# Nanobody substitutions against a ribonuclease P protein

The target was the protein component of ribonuclease P, the tRNA-processing enzyme, from Lachnospiraceae. Its binding site was a mostly helical surface bordered by a strand and loops.

Target sequence: MKNKDFQIIYKEGKSYANKYLVMYIRENNTDHNRLGISVSKKVGNSIVRHRLTRLIRESYRLQEEHFKRGLDIVVIAKNSAKGKSYHDIESALLHLGSLHEIIE

Starting nanobody: QVQLQESGGGLVQAGGSLRLSCAASGSISNINQWGWYRQAPGKQRELVAAINSDGFTNYANSVKGRFTISRDNAANTVYLQMNSLKPEDTAVYYCNVLKFIGSRTVKRYWGQGTQVTVSS

Predicted complex (target, then binder):
Amino acid sequence: MKNKDFQIIYKEGKSYANKYLVMYIRENNTDHNRLGISVSKKVGNSIVRHRLTRLIRESYRLQEEHFKRGLDIVVIAKNSAKGKSYHDIESALLHLGSLHEIIE
Amino acid sequence: QVQLQESGGGLVQAGGSLRLSCAASGSISNINQWGWYRQAPGKQRELVAAINSDGFTNYANSVKGRFTISRDNAANTVYLQMNSLKPEDTAVYYCNVLKFIGSRTVKRYWGQGTQVTVSS
């Protein structure tokens, strides 16, 4: 996703959060999904941010077949996500997907 | 294998208040989130409020500042305090829980719903 696409979803998208993540969603009028991941420099150094990005992307990839199609999805890691396990991140992502009613 | 029983719905004038209750029974260990959804006739179901096991909450923008979700863990009950009610809040309100089975499967359970009607 391009920076312009992030700005649109932040402005117009629906968002919910939990302790570790924020998720924005917006319909994109296609038959496929796009995922964007944002981890602020305030969360940690590049090693910490790259790890969190990888955990979120891998979680999404393994769950992707269960997601409703036609969505732009942005996942933002909160500072509290620093140091959490793959299991914690996977559960947090699944929780937000369920809140948004986009996985079933 | 989770049974949910809503109560507290009814008819109220605009500006009034109601408190909804939802008691859970059955296999209630490992409930990860409690929530309230609502559906008006001819409209899509929408989240109203949710509270997870660590106390974190989410609210629909249309109810922020007016509605409060809370839990009584000892009674396995979740509440929705609805203040400053508007005719637009008229809907069937459904209790909902999410139960995680492992890290990769979520089960969703619904109550039968309770009607809330707000007259002007």
């Amino acid at each position: 996703m391009k920076n312009k696409d992030f700005q649109i979803i932040y402005k117009e998208g629906k968002s919910y959060a939990n302790k570790y993540l924020v998720m924005y969603i917006r319909e994109n009028n296609t038959d496929h999904n796009r995922l964007g991941i944002s981890v602020s420099k305030k969360v940690g150094n590049s090693i910490v941010r790259h790890r969190l990005t990888r955990l979120i992307r891998e979680s999404y990839r393994l769950q992707e077949e269960h997601f409703k199609r036609g969505l732009d999805i942005v996942v933002i890691a909160k500072n509290s996500a620093k140091g959490k396990s793959y299991h914690d991140i996977e559960s947090a992502l699944l929780h937000l997907g369920s809140l948004h009613e986009i996985i079933e | 294998q989770v049974q949910l029983q809503e109560s507290g719905g009814g008819l109220v004038q605009a500006g009034g208040s109601l408190r909804l209750s939802c008691a859970a029974s059955g296999s209630i260990s490992n409930i990860n989130q409690w929530g309230w959804y609502r559906q008006a006739p001819g409209k899509q179901r929408e989240l109203v409020a949710a509270i997870n096991s660590d106390g974190f909450t989410n609210y629909a923008n249309s109810v922020k500042g007016r509605f409060t979700i809370s839990r009584d863990n000892a009674a396995n009950t979740v509440y929705l305090q609805m203040n400053s009610l508007k005719p637009e809040d008229t809907a069937v309100y459904y209790c909902n829980v999410l139960k995680f089975i492992g890290s990769r499967t979520v089960k969703r359970y619904w109550g039968q719903g309770t009607q809330v009607t707000v007259s002007s």

All structures and outcomes here were computed from models of the interface, not measured. Each step altered the incumbent, the best design so far. Residues are numbered sequentially along each chain, not by an antibody scheme.

Step 1. V106P replaced a CDR3 valine that lay against target Leu94. In predicted binding, it was an improvement over the starting design and became the incumbent. Pro106 kept that contact and added target His66 and Ile103, perhaps because its ring fitted the patch and stiffened the loop.

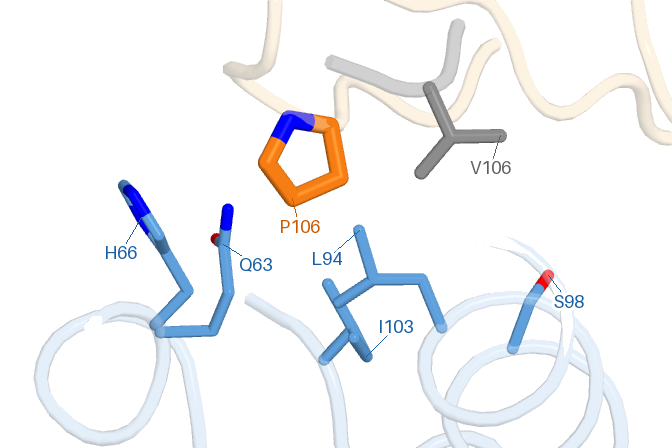
V106P beside target His66, Leu94 and Ile103, with the old side chain gray, the new one orange and target residues blue. Throughout, dashed lines are the polar contacts of just the one model drawn; the text goes by what most predictions agree on, which may be fewer bonds.

Step 2. N96L and R104Q changed CDR3, where Asn96 grazed target Ser98 and Arg104 formed a salt bridge with target Glu90. Predicted binding held, and the incumbent stayed. Leu96 remained marginal. Gln104 still rested on Glu90 and hydrogen-bonded to target Ser91, possibly offsetting the lost charge pair.

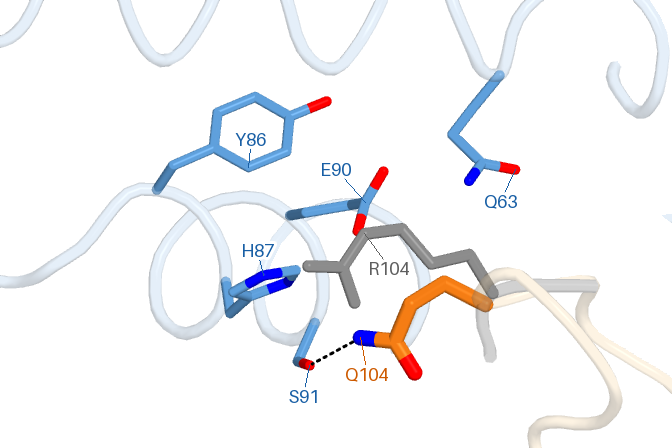
R104Q near target Gln63, Glu90 and Ser91.

Step 3. Q33V replaced a CDR1 glutamine that touched target His95 and Leu99 and hydrogen-bonded to target Ser98 and the His95 backbone. Afterward, the binder was predicted to bind far more loosely. Val33 touched only His95, which suggested that the shorter, nonpolar side chain gave up useful contacts with too little in return.

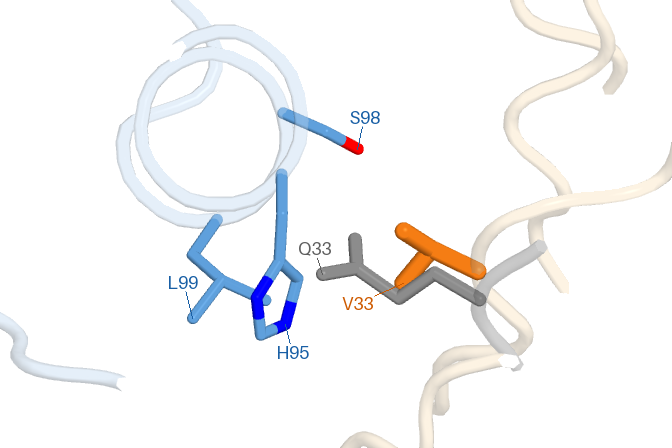
Q33V beside target His95, Ser98 and Leu99.

Step 4. N52A and R108L came together. Asn52 in CDR2 touched target His95, while Arg108 in CDR3 hydrogen-bonded to target Ser98 and touched target Glu101 and Ile103. In modelled binding, the pair was a step backward. Ala52 scarcely reached His95 and Leu108 kept only Ile103; either loss could have contributed.

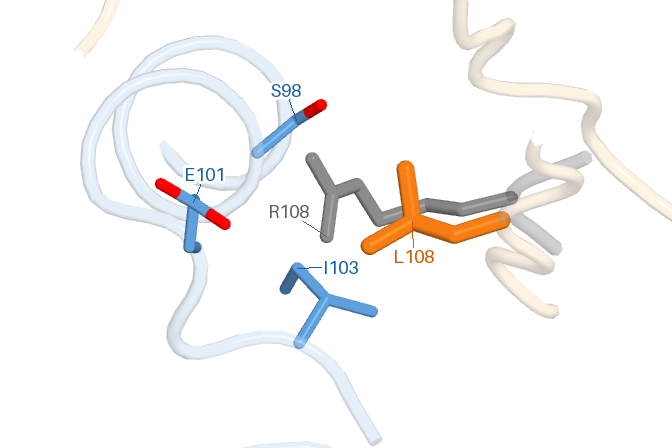
R108L near target Ser98, Glu101 and Ile103.

Step 5. N32I was combined with Q33V in CDR1. Asn32 touched target His95, and Gln33 engaged target His95, Ser98 and Leu99. Predicted binding improved, and both substitutions were carried forward. Ile32 spread across target Ser91, Leu94 and His95, while Val33 again touched only His95. Since Q33V alone had hurt the same incumbent, the credit went to N32I, probably for laying a nonpolar side chain along the helix.

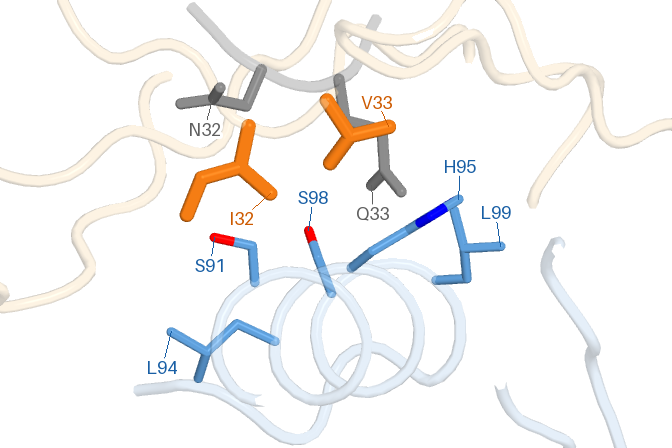
N32I and Q33V beside target Ser91, Leu94 and His95.

Step 6. L98D and T105V changed CDR3, where Leu98 contacted target Leu94, Ser98 and Ile103, and Thr105 grazed target His66. The resulting binder was expected to bind far more loosely. Asp98 made only a hydrogen bond to Ser98, Val105 met His66, the pose shifted, and binder Ile32 lost its helix contacts. A carboxylate probably suited this largely nonpolar patch poorly, though it was not tested alone.

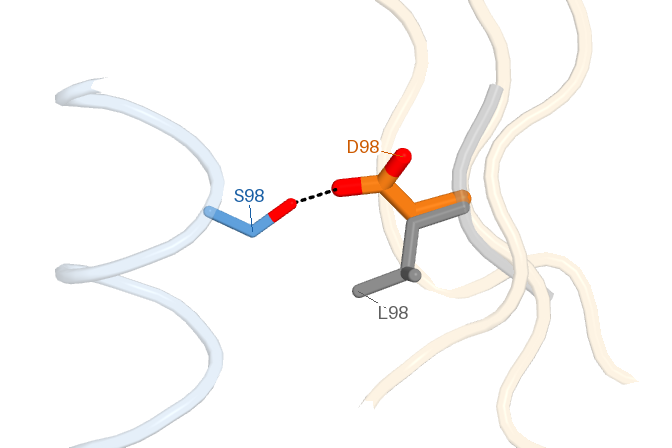
L98D near target Ser98, with the old binder laid onto the new pose.

Step 7. V33T and P106Q replaced the valine against target His95 and the proline against target Gln63, His66, Leu94 and Ile103. In computed binding, this was a large step backward. Thr33 kept its contact, but Gln106 reached only His66 and Leu94, and binder Arg45 lost its salt bridge to target Glu101. Losing the compact proline ring was one plausible cause.

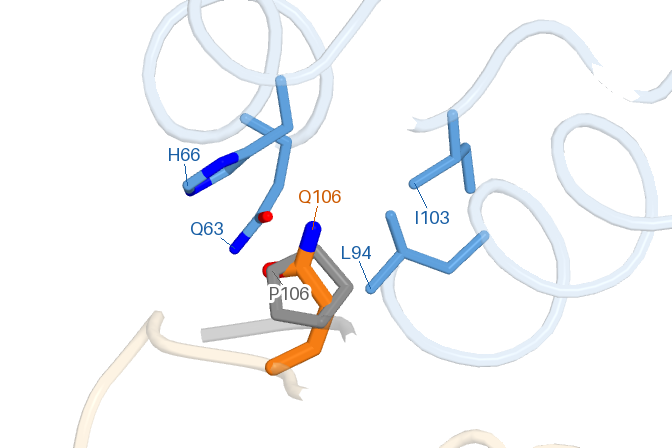
P106Q among target Gln63, His66, Leu94 and Ile103.

Step 8. R104S accompanied T105V. Binder Arg104 lay against target His87 and paired with target Glu90, while Thr105 skimmed target His66. Predicted binding worsened greatly. Ser104 retained only a backbone hydrogen bond to target Gln63, and Val105 stayed peripheral. Given the tolerance of glutamine in step 2, reach may have mattered more than charge, but T105V could also have been responsible.

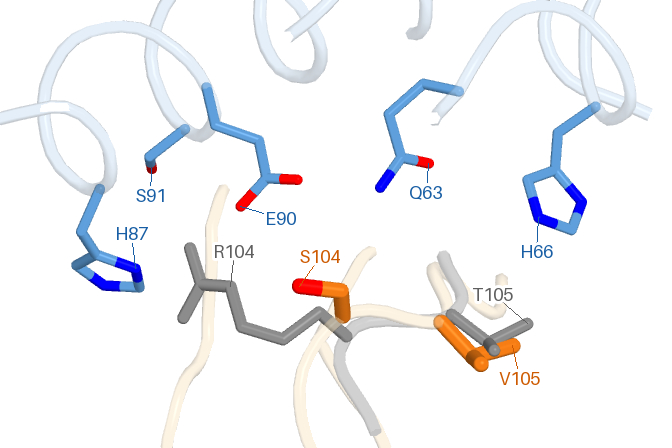
R104S and T105V near target His66, His87 and Glu90.

Step 9. V33N and N52A replaced two residues touching target His95, with Asn52 also hydrogen-bonded to it. The binder was then predicted to bind more loosely. Asn33 formed its own hydrogen bond to His95, but Ala52 hardly reached it and binder Ile32 lost its helix contacts. The new bond apparently did not cover those losses.

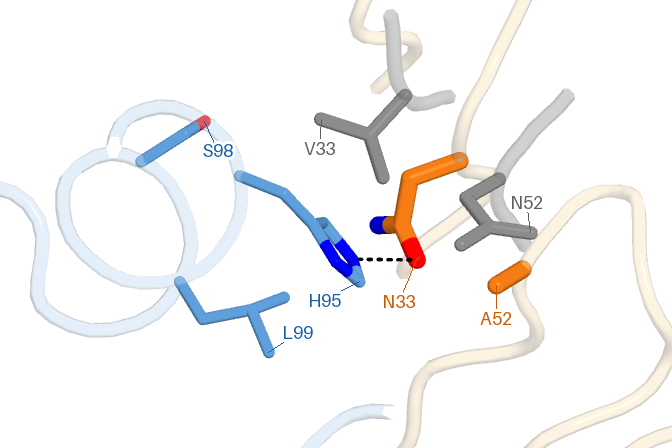
V33N and N52A around target His95, Ser98 and Leu99.

Step 10. F56E and T105L replaced a CDR2 phenylalanine resting on target Asn18 and Lys19 and the threonine skimming target His66. In predicted binding, the pair fell behind the incumbent. Glu56 kept both contacts and hydrogen-bonded to the Lys19 backbone, while Leu105 stayed marginal. These local contacts did not explain the decline, although binder Tyr37 also lost touch with target Ser98 and Glu101.

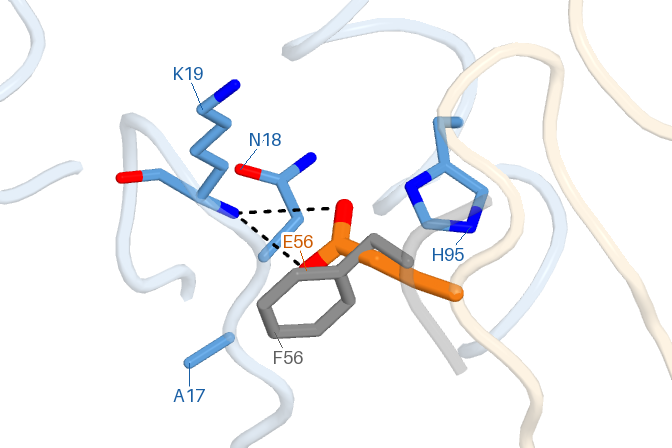
F56E beside target Ala17, Asn18 and Lys19.

Step 11. F56S and F100H replaced two phenylalanines, one on target Asn18 and Lys19 and the other, in CDR3, on target Glu90 and Leu94. Modelled binding worsened sharply. Ser56 only brushed the target, and His100 kept Leu94 alone. Broad nonpolar surface probably mattered at one or both positions.

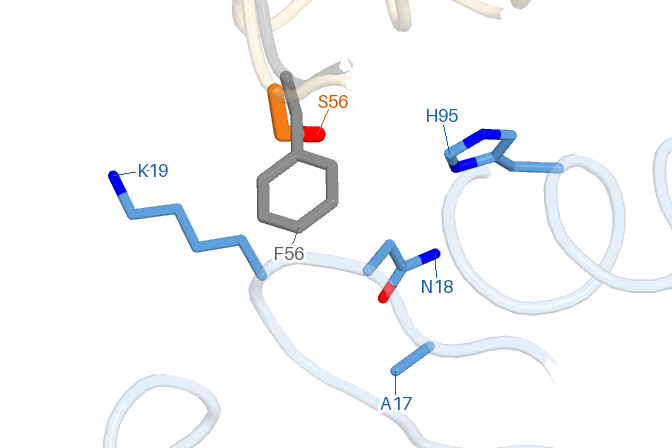
F56S beside target Asn18, Lys19 and His95.

Step 12. N52Q and R108H changed the asparagine bonded to target His95 and the arginine that engaged target Ser98, Glu101 and Ile103. Afterward, the binder was expected to bind more loosely. Gln52 preserved its contacts, whereas His108 made only a hydrogen bond to the Ile103 backbone. Glu101 lost its salt bridges to both binder positions 45 and 108, which may have explained the decline.

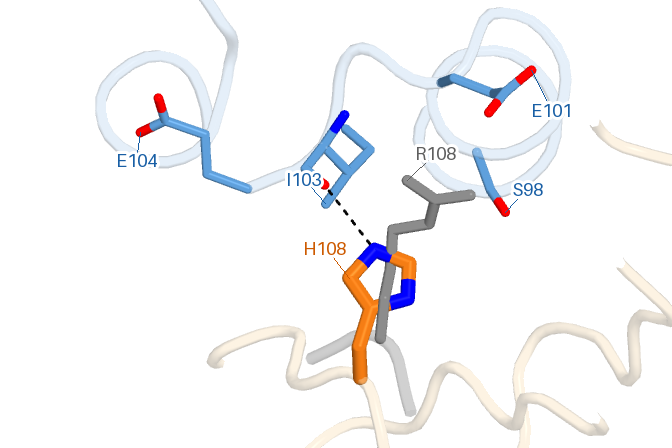
R108H near target Ser98, Glu101 and Ile103.

Step 13. N52G removed a CDR2 side chain that touched and hydrogen-bonded to target His95. In predicted binding, it was neither a gain nor a loss, so the incumbent stayed. Gly52 made little contact, while binder Arg104 gained hydrogen bonds to target His87 and Ser91. The asparagine's bond seemed dispensable, or at least replaceable.

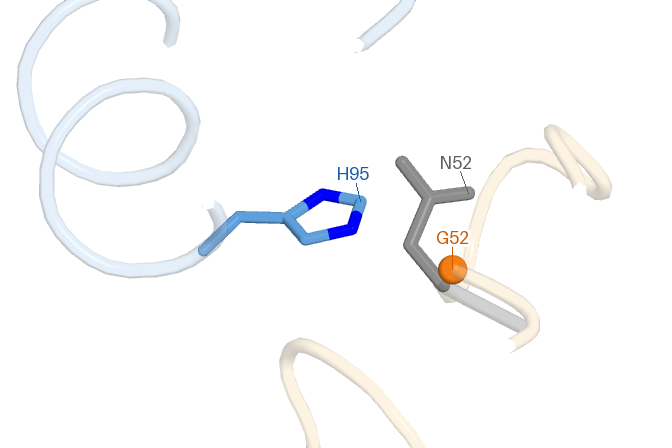
N52G beside target His95.

Step 14. L98I and T105V replaced the leucine against target Leu94, Ser98 and Ile103 and the threonine near target His66. Computed binding worsened greatly. Ile98 touched only Ser98, suggesting that branching near the backbone spoiled the fit. Val105 made little contact, but it was also present in steps 6 and 8 and could not be cleared of blame.

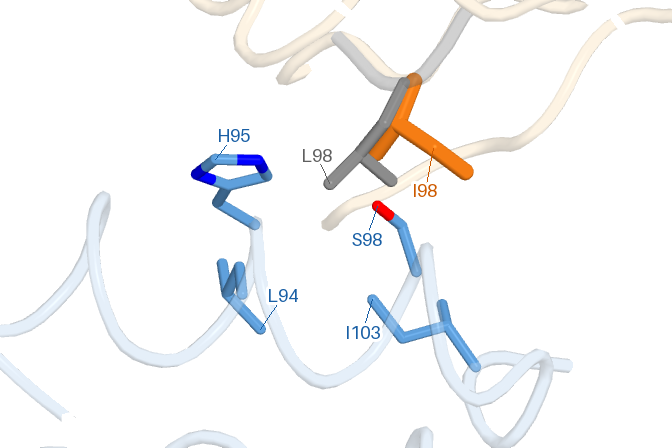
L98I among target Leu94, Ser98 and Ile103.

Step 15. A50P and F100W replaced a CDR2 alanine grazing target Leu99 and the phenylalanine on target Glu90 and Leu94. The binder was then predicted to bind far more loosely. Yet Pro50 settled against Leu99, and Trp100 added target Gln63, His87 and Ser91. Binder Tyr37 lost contacts with target Ser98 and Glu101, so the bulkier ring or the constrained backbone may have disturbed the wider fit.

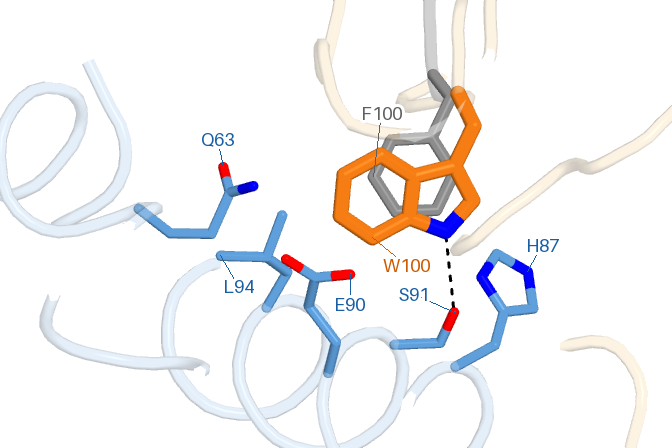
F100W among target Gln63, His87, Glu90, Ser91 and Leu94.

Step 16. K99L and R108L changed CDR3. Lys99 had no lasting target contact, while Arg108 hydrogen-bonded to target Ser98, paired with target Glu101 and touched target Ile103. In predicted binding, the pair was an improvement over the incumbent, and both were kept. Binder Leu99 also lacked steady contact, and Leu108 only brushed Ser98 and Ile103, so the contacts did not explain the gain. An effect on the loop's shape or charge was possible.

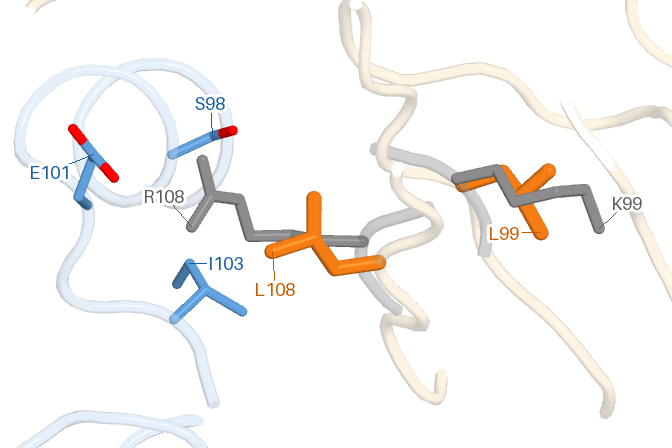
K99L and R108L, shown with target Ser98, Glu101 and Ile103.

The best design came from step 16 and carried N32I, Q33V, K99L, V106P and R108L. It was predicted to bind far better than the start, with a confidently modelled interface.

Final nanobody: QVQLQESGGGLVQAGGSLRLSCAASGSISNIIVWGWYRQAPGKQRELVAAINSDGFTNYANSVKGRFTISRDNAANTVYLQMNSLKPEDTAVYYCNVLLFIGSRTPKLYWGQGTQVTVSS

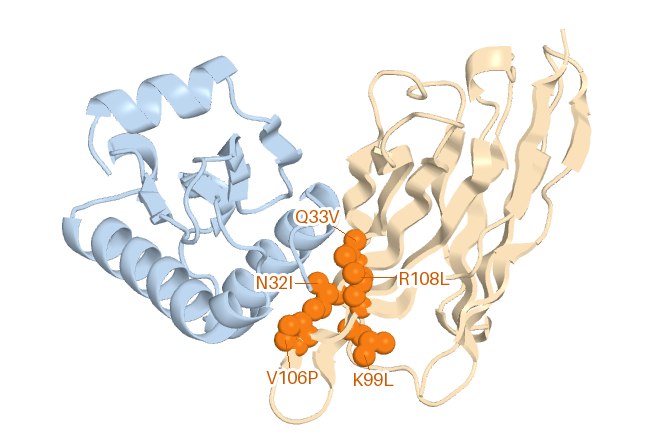
The final complex, with the target pale blue, the binder pale orange and side chains that differ from the start as orange spheres.

Overall, the predictions favored nonpolar cover for the target helix around Leu94 and His95. The clearest evidence supported isoleucine at binder position 32 and proline at 106, and valine at 33 was favored only alongside Ile32. Binder Leu98 and Phe100 completed the cluster, while Phe56 covered target Ala17 to Lys19.

Around that core, the favored designs kept a long polar side chain at 104 reaching target Glu90, binder Asn58 bonded to the target Ala17 backbone, and framework Tyr37 and Arg45 against target Glu101. Framework Leu47 lay on target Tyr16 and Leu99. Neither Asn52 nor Arg108 of the binder appeared essential, despite their hydrogen bonds.

The predictions disfavored designs with polar replacements at 56, 100 or 106, aspartate or isoleucine at 98, serine at 104, valine or leucine at 105, or Pro50 with Trp100. All of these were tried in pairs, so each individual warning remained tentative. Added contacts alone did not ensure better predicted binding.